The target is mevalonate kinase from Candidatus Roizmanbacteria.

Target sequence: MKKVKVSAPGKLMIMGEHAVVYGHPCLVTAVDKRLYVEMELSNQLKDEIITPQVKESRFVLETIAYFKQKFNIKNNVRIVTKGDFSHQVGLGSSSAVTVATFKAMSLLFNLNLSPKEIFEMSYRVTLLIQGVGSGFDIAAATFGNTLYFVRGGKETENLPVKELPLIVGYSGVKADTPFYIRKVAEDFKNRRGDMERVFADIHRLVVDAKRAFFDDDLREAGILMTKNHALLKELGVSTDKLDRMVSAAVKAGAYGAKLSGAGGGDCMIALVNRLNREKVIEAIDKVGGEIINVNVNVEGVKVEKTL

Starting minibinder sequence: ALILEPEENDDGSGTLSIELFDDDLETLYEIEIERDSYAEVEAKANEFLKVYRSTDDVDEQKRFAERLAR

Computed backbone of the complex, before any changes:
């Protein structure tokens, strides 16, 4: 029987959090913390889902069910996940496992689904489970690289960056993305004008940052990132811990820094140069941030082997 | 469907989640098993998988999971 092995990358939001849920653009990059999936046909009467260290087993369950219904598959499968996500809270384990599972199913059943098809189905499963979201994390897991992205894949553009020297600091608390998306909506339900102004300002920062990265103007990109953080604070999605980490990074010489993700926890990022990288790392560590060593701008979902 | 989720906690202990689902993705049974190490819960996950594969009787599967939790 055929056994397939697939991996998909995590993600790191660079700019555009929250506004992206309302149709504004974002910048997202894929990271080399990957989630691996091995899948084969099973003789058992039911699917077997074995997800050591991956707390996203519901996404795997729903993905398999969705795929089997959509393509009228009667077979049962055995799937085992593997990944070093112990320090990757907020790096997109749910999006990575969903995309990897769809790719593995596609290979196992010889469907040769395109990346666009995998993106679209993965996004639907994510909405089924979470009820909210833009799909930026699914796009990063599927297409990889660094992307300019608009909700639902309305636009998905590869950003040809030369260098993206990011330091990632984990706050020590996992954020609940659907909760923070709903919190912003609720907090601003009687202040829609204020919310739309903030989103319009974020939109402009993202567009300017796209150009700054294209021009390799990391100083300008850093300034725009720090302005984006201030707007995210205005939305009420930062924390004291995230603010201290961001401030420490900027004071140590980072070009800019901001929280990454929905807020309330997860990670922050700092844009650095070679001369200040170690000082920025030390500064983040001193305020209790945990440095996560990752490479960015990496390949999307891929086949590892087909046995 | 069967979900087996062995996990290493921050202190080095292990937690194993076992969930059984019907064809409509509704939970039939769930249990958490804690042990002093990840290796112990990984071993218990493998033991459960063998029983799961040996019988279609959900009540027998549940009874074995309860026994593993002891």
């Amino acid at each position: 029987m055929k056994k397939v092995k697939v991996s998909a990358p995590g993600k790191l939001m660079i700019m555009g959090e929250h506004a992206v849920v309302y149709g504004h653009p974002c910048l997202v990059t894929a990271v080399d913390k990957r989630l691996y999936v091995e899948m084969e046909l099973s003789n058992q009467l039911k699917d077997e889902i074995i997800t050591p260290q991956v707390k996203e087993s519901r996404f795997v369950l729903e993905t398999i069910a969705y795929f089997k219904q959509k393509f009228n598959i009667k077979n049962n499968v055995r799937i085992v996940t593997k990944g070093d996500f112990s320090h990757q809270v907020g790096l997109g384990s749910s999006s990575a496992v969903t995309v990897a599972t769809f790719k593995a199913m596609s290979l196992l059943f010889n469907l040769n689904l395109s990346p666009k098809e995998i993106f679209e189905m993965s996004y639907r499963v994510t909405l089924l489970i979470q009820g909210v979201g833009s799909g930026f994390d699914i796009a990063a897991a599927t297409f990889g690289n660094t992307l300019y992205f608009v909700r639902g894949g309305k636009e998905t553009e590869n950003l040809p960056v030369k260098e993206l020297p990011l330091i990632v600091g984990y706050s020590g608390v996992k954020a609940d993305t659907p909760f923070y998306i709903r919190k912003v909506a609720e907090d601003f339900k009687n202040r829609r004008g204020d919310m739309e102004r903030v989103f319009a300002d974020i939109h402009r920062l993202v567009v300017d940052a796209k150009r700054a990265f294209f021009d390799d103007d990391l100083r300008e990109a850093g300034i725009l990132m720090t302005k984006n953080h201030a707007l995210l604070k205005e939305l009420g999605v930062s924390t004291d811990k995230l603010d201290r980490m961001v401030s420490a990074a900027v004071k140590a010489g980072a070009y800019g820094a901001k929280l990454s993700g929905a807020g309330g926890g997860d990670c922050m990022i700092a844009l650095v140069n070679r001369l200040n990288r170690e000082k920025v790392i030390e500064a983040i560590d001193k305020v209790g941030g945990e440095i996560i060593n990752v490479n960015v701008n990496v390949e999307g979902v891929k086949v590892e082997k087909t046995l | 469907a069967l979900i087996l989720e062995p996990e290493e906690n921050d202190d080095g202990s292990g937690t194993l989640s076992i969930e059984l689902f019907d064809d409509d993705l509704e939970t039939l049974y769930e249990i958490e098993i804690e042990r002093d190490s990840y290796a112990e819960v990984e071993a218990k996950a493998n033991e459960f998988l063998k029983v799961y594969r040996s019988t279609d009787d959900v009540d027998e599967q549940k009874r074995f999971a309860e026994r593993l939790a002891r």

All structures and effects on binding described here are inferred by computation, not observed in experiments.

## Design 1: Leu4→Ser

Substituting Leu4→Ser in the binder's first strand lowers predicted affinity. Leu4 forms backbone hydrogen bonds with target Ile49 and Thr51, whereas the serine variant cannot be placed reliably on the target. A small polar residue may support this strand pairing less well. The starting sequence remains the baseline, the best design so far.

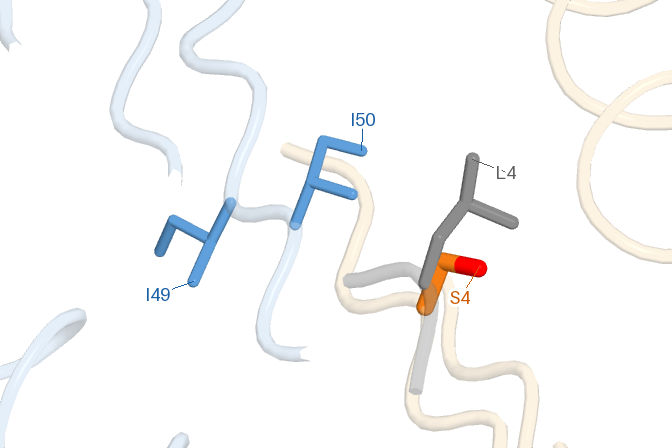
Leu4→Ser near target Ile49 and Ile50, with the old side chain gray, the new one orange and target residues blue. These views use one predicted model apiece and draw its polar contacts as dashes; only those that persist from model to model count as bonds in the text.

## Design 2: Arg53→Ser

With Arg53→Ser in the binder's first helix, computed binding goes down. Arginine lies against target Gln44 and forms a salt bridge with Glu48, despite the like charge of nearby target Arg78. Serine lacks both the reach and the charge, which may explain why no dependable binding mode emerges.

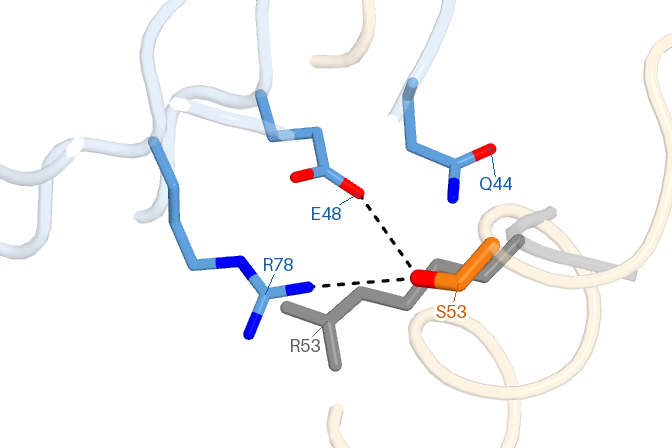
Arg53→Ser with target Gln44, Glu48 and Arg78.

## Design 3: Pro6→Leu and Leu25→Ile

Together, Pro6→Leu and Leu25→Ile are predicted to stabilize the complex, and they enter the baseline. Leu6 keeps proline's contacts with target Pro52 and Gln53 and adds a backbone hydrogen bond to Thr51, plausibly because it has the amide hydrogen that proline lacks. In a binder loop, Ile25 adds target Glu62 to the existing contacts with Leu61 and Ala65. Binder Glu5 also gains a hydrogen bond to target Ser57. Neither substitution can be credited alone.

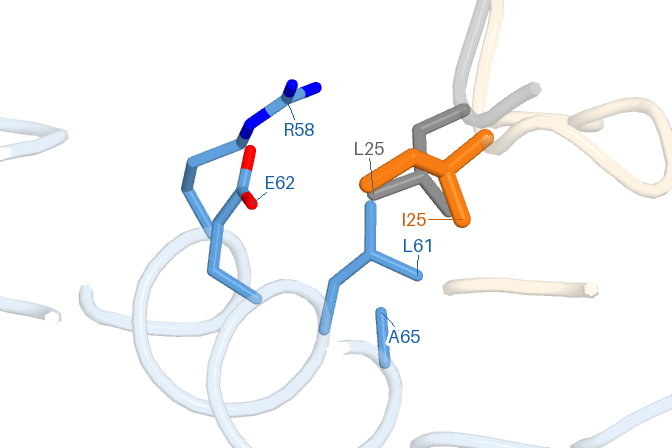
Leu25→Ile with target Arg58, Leu61, Glu62 and Ala65.

## Design 4: Ile3→Met and Leu6→Met

The first-strand pair Ile3→Met and Leu6→Met ranks far worse than the baseline. Met3 still touches target Ile49 and Ser57 but loses Leu61, while Met6 reproduces leucine's contacts. Flexible methionines may fit less snugly, though this design cannot apportion the loss.

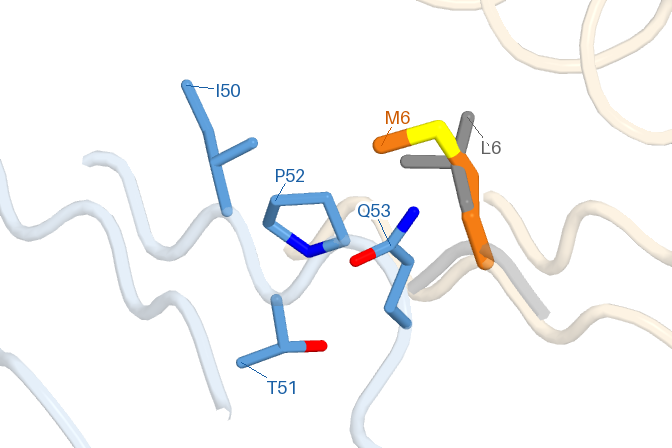
Leu6→Met with target Ile50, Thr51, Pro52 and Gln53.

## Design 5: Leu4→Ile

Predicted affinity is lower with Leu4→Ile. The backbone bonds to target Ile49 and Thr51 survive, but the baseline leucine's contact with target Ile50 is lost, and binder Leu49 touches that residue instead. Side-chain shape therefore seems to matter here as well as hydrophobicity.

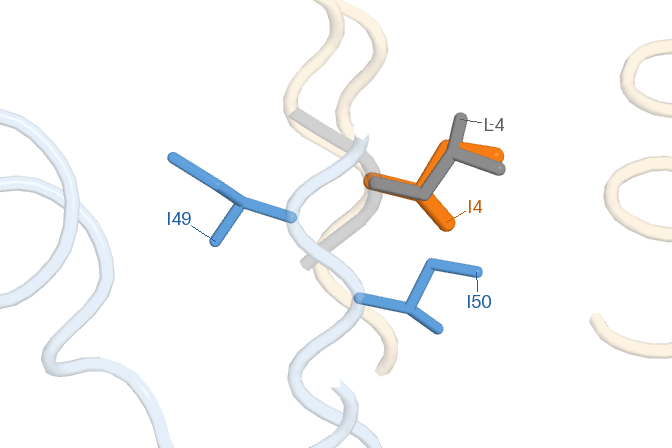
Leu4→Ile beside target Ile49 and Ile50.

## Design 6: Glu7→Trp

Computed binding goes up with Glu7→Trp, which joins the baseline. Glutamate in this first-strand position both rests against target Lys55 and forms a salt bridge with it; tryptophan keeps only the packing. A broad ring against lysine's hydrocarbon chain may be worth more than an ion pair that competes with water.

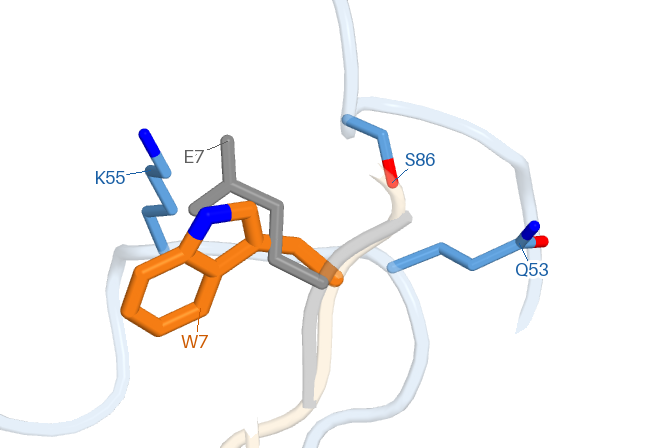
Glu7→Trp with target Gln53, Lys55 and Ser86.

## Design 7: Leu2→Ala

Leu2→Ala is inferior by the score. Alanine preserves the backbone hydrogen bonds to target Asp47 and Ile49, but binder Leu4 loses target Ile50, and binder Tyr52 gains contacts with target Lys46 and Asp47. The larger leucine may help indirectly, by holding the strand in position.

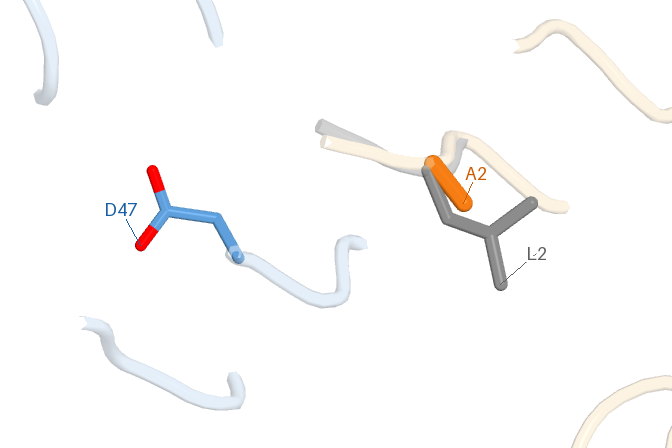
Leu2→Ala beside target Asp47.

## Design 8: Tyr38→Leu

Tyr38→Leu, in the binder's first helix, is predicted to destabilize the complex greatly. Tyrosine rests against target Gln53, while leucine makes no lasting contact with the target, probably because it is too short. Binder Ile25 also loses target Ala65.

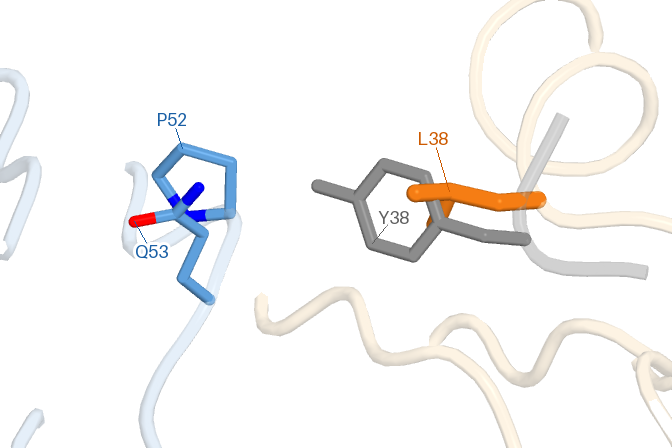
Tyr38→Leu near target Pro52 and Gln53.

## Design 9: Leu6→Gln and Tyr52→Trp

Combining Leu6→Gln with Tyr52→Trp sends computed binding sharply down. Gln6 loses the backbone bond to target Thr51, while Trp52, in the first helix, touches target Lys46 as well as Glu48. Binder Leu4 and Tyr38 lose their packing on target Ile50 and Gln53, respectively. Either substitution could be responsible for this apparent shift.

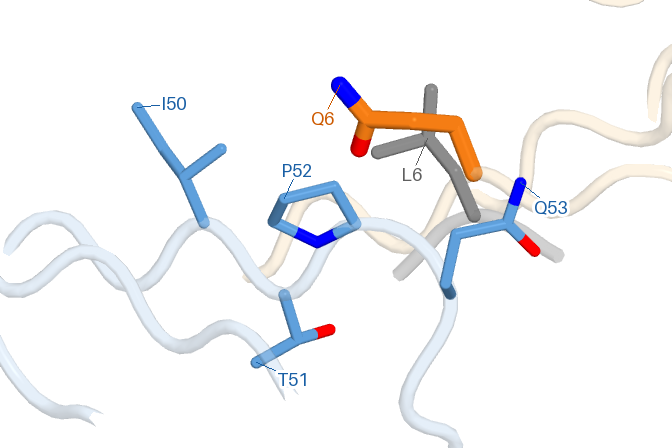
Leu6→Gln with target Ile50, Thr51, Pro52 and Gln53.

## Design 10: Tyr38→Glu

Predicted affinity is much lower for Tyr38→Glu. Glutamate only grazes target Gln53, which the tyrosine lies against. With both a nonpolar and a charged replacement losing this contact, the ring's reach and flat surface seem to be what counts.

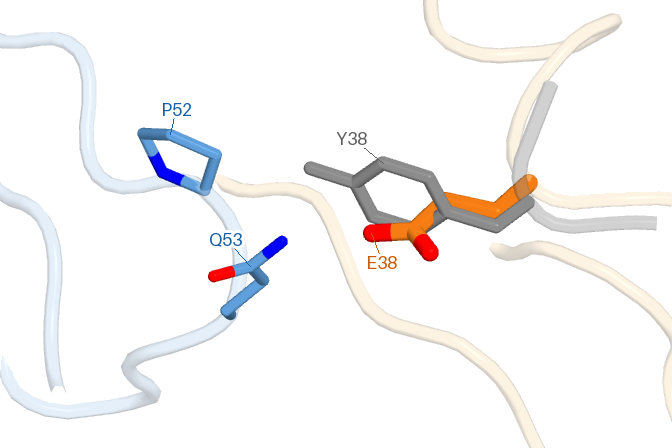
Tyr38→Glu near target Pro52 and Gln53.

## Design 11: Glu5→Ala

Glu5→Ala, in the first strand, ranks far worse. Glutamate contacts target Lys55 and Ser57 and forms hydrogen bonds with Ser57, including its backbone. Alanine merely brushes target Thr51, Val54 and Ser57. Its methyl group cannot accept hydrogen bonds, so the design probably loses a polar anchor.

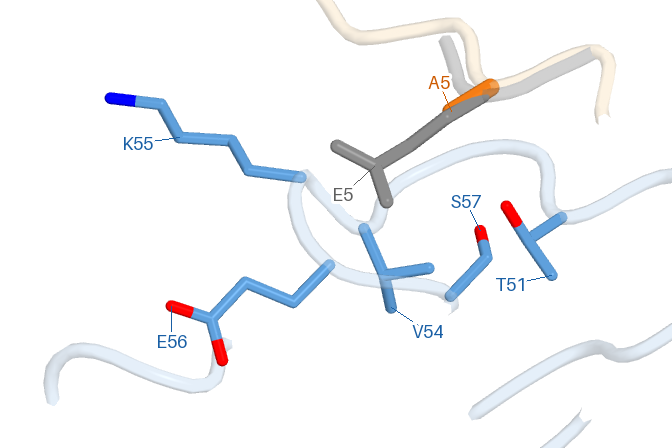
Glu5→Ala with target Thr51, Val54, Lys55, Glu56 and Ser57.

## Design 12: Leu2→Pro

Computed binding falls steeply with Leu2→Pro. The backbone bonds to target Asp47 and Ile49 disappear, leaving only a faint contact with Ile49. Farther along, binder Leu6 loses its bond to target Thr51, and binder Tyr38 leaves target Gln53. With its constrained backbone and no amide hydrogen, proline probably disturbs the pairing well beyond its own position.

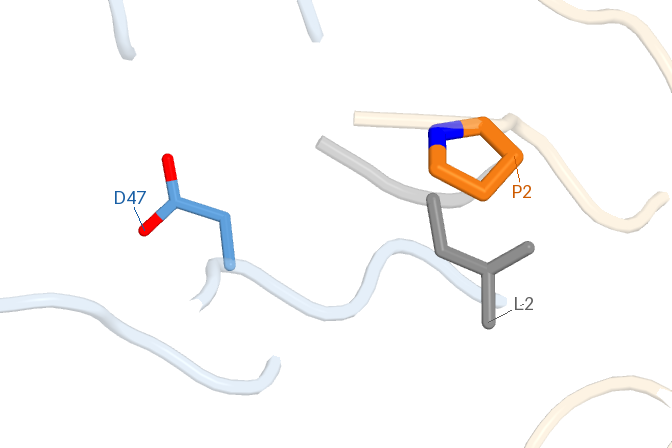
Leu2→Pro beside target Asp47.

## Design 13: Ile3→Met

On its own, Ile3→Met is inferior by the score. Methionine touches target Ile49, Ser57 and Leu61 just as isoleucine does, so the contacts do not explain the decline. The larger drop in design 4 suggests that Met6 also carried a cost, although the baseline has since changed.

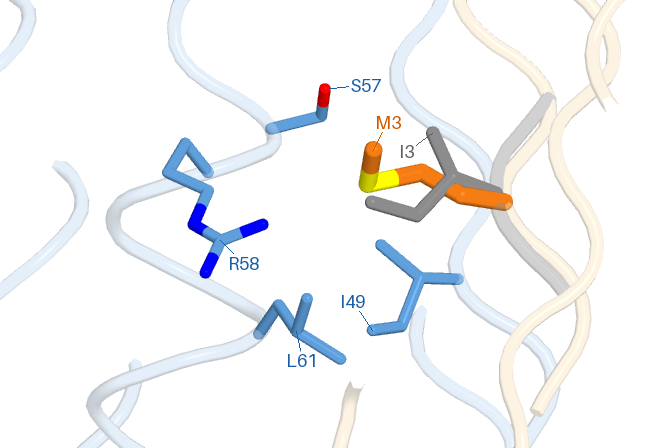
Ile3→Met with target Ile49, Ser57, Arg58 and Leu61.

## Design 14: Ile3→Ala

Ile3→Ala leaves predicted affinity essentially unchanged and is not adopted. Alanine loses target Leu61 and scarcely reaches Ile49 and Ser57. New interactions may compensate, including a salt bridge from binder Glu19 to target Arg58. Bulk at position 3 appears dispensable, so methionine's penalty may reflect an awkward fit.

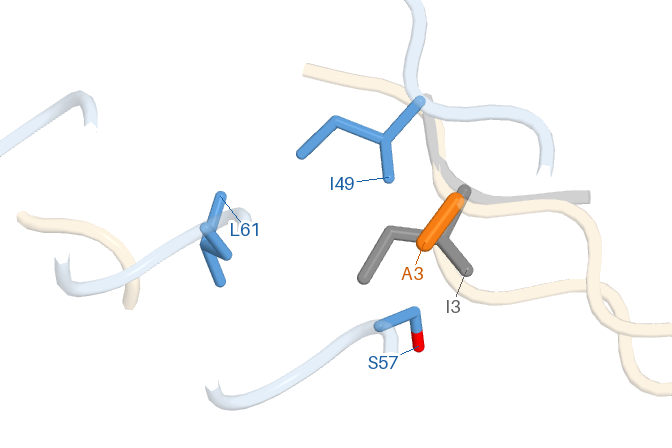
Ile3→Ala with target Ile49, Ser57 and Leu61.

## Design 15: Phe21→Val

Phe21→Val, in the binder's second strand, is superior by the score and becomes part of the baseline. Both side chains touch target Leu61. Binder Ala1 and Leu20 gain contacts with target Asp47 and Lys46, while binder Ile3 and Ile25 lose target Ser57 and Ala65. Compact, strand-favoring valine may let the binder settle more comfortably, but this mixed exchange does not establish a cause.

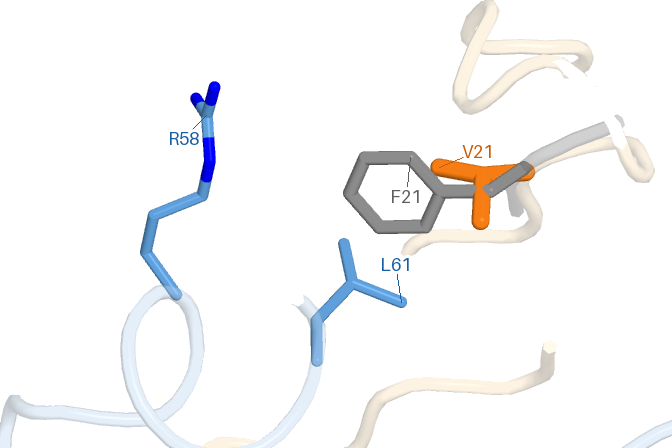
Phe21→Val with target Arg58 and Leu61.

## Design 16: Ala1→Val

Ala1→Val, at the binder's N terminus, ranks worse. Valine keeps alanine's contact with target Asp47 and adds Ile49 and Leu61, but binder Asp56 loses target Leu45. The extra bulk may displace the binder, so more local contact need not improve the modelled complex.

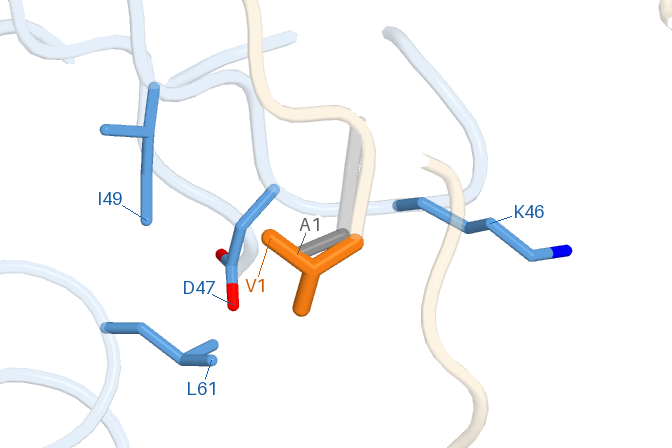
Ala1→Val with target Lys46, Asp47, Ile49 and Leu61.

## Design 17: Ala1→Arg and Tyr38→Met

Ala1→Arg with Tyr38→Met is predicted to destabilize the complex severely. Ala1 and Tyr38 contact target Asp47 and Gln53 in the baseline, but the variant has no trustworthy docked position to compare. Earlier substitutions at both sites were unfavorable, so either or both may contribute.

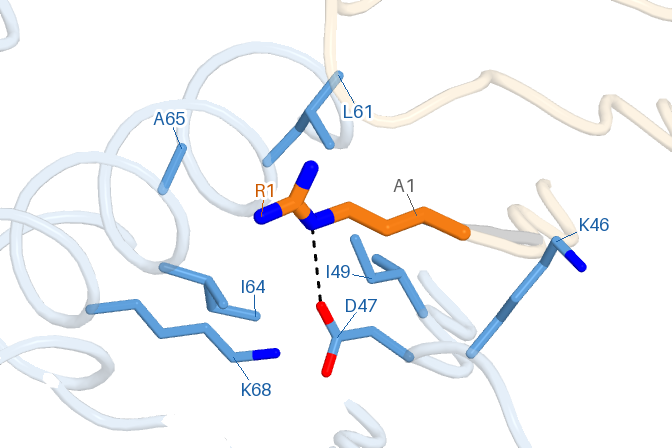
Ala1→Arg with target Lys46, Asp47, Ile49, Leu61, Ile64, Ala65 and Lys68.

## What the target favors

The best design overall is design 15, carrying Pro6→Leu, Glu7→Trp, Phe21→Val and Leu25→Ile. It ranks far better than the start, and its interface is predicted with confidence.

Final sequence: ALILELWENDDGSGTLSIELVDDDIETLYEIEIERDSYAEVEAKANEFLKVYRSTDDVDEQKRFAERLAR

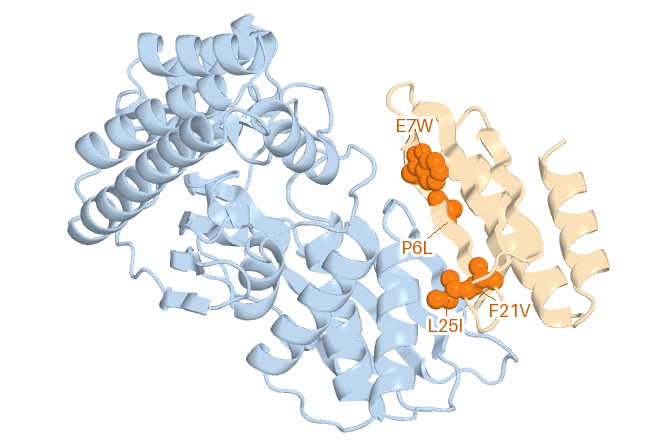
The whole final complex, with the target pale blue, the binder pale orange and side chains that differ from the start as orange spheres.

The predictions favor a binder strand whose positions 2, 4 and 6 pair through the backbone with target Asp47, Ile49, Thr51 and Gln53. Leucine is the preferred residue among those tried at all three, although position 6 was only changed alongside other sites. Between and beyond them, the models favor a hydrogen-bond acceptor, Glu5, at target Ser57, and a large aromatic, Trp7, against target Lys55.

From the binder's helix, they favor the ring of Tyr38 against target Gln53 and the long, positive Arg53 opposite target Glu48. Around target Leu61, compact hydrophobic residues suit the modelled interface: valine at binder position 21, isoleucine at 25, and isoleucine or alanine at 3.

The predictions argue against proline in the pairing strand, anything larger than alanine at position 1, methionine at position 3, and smaller side chains at positions 2, 4, 5, 38 and 53.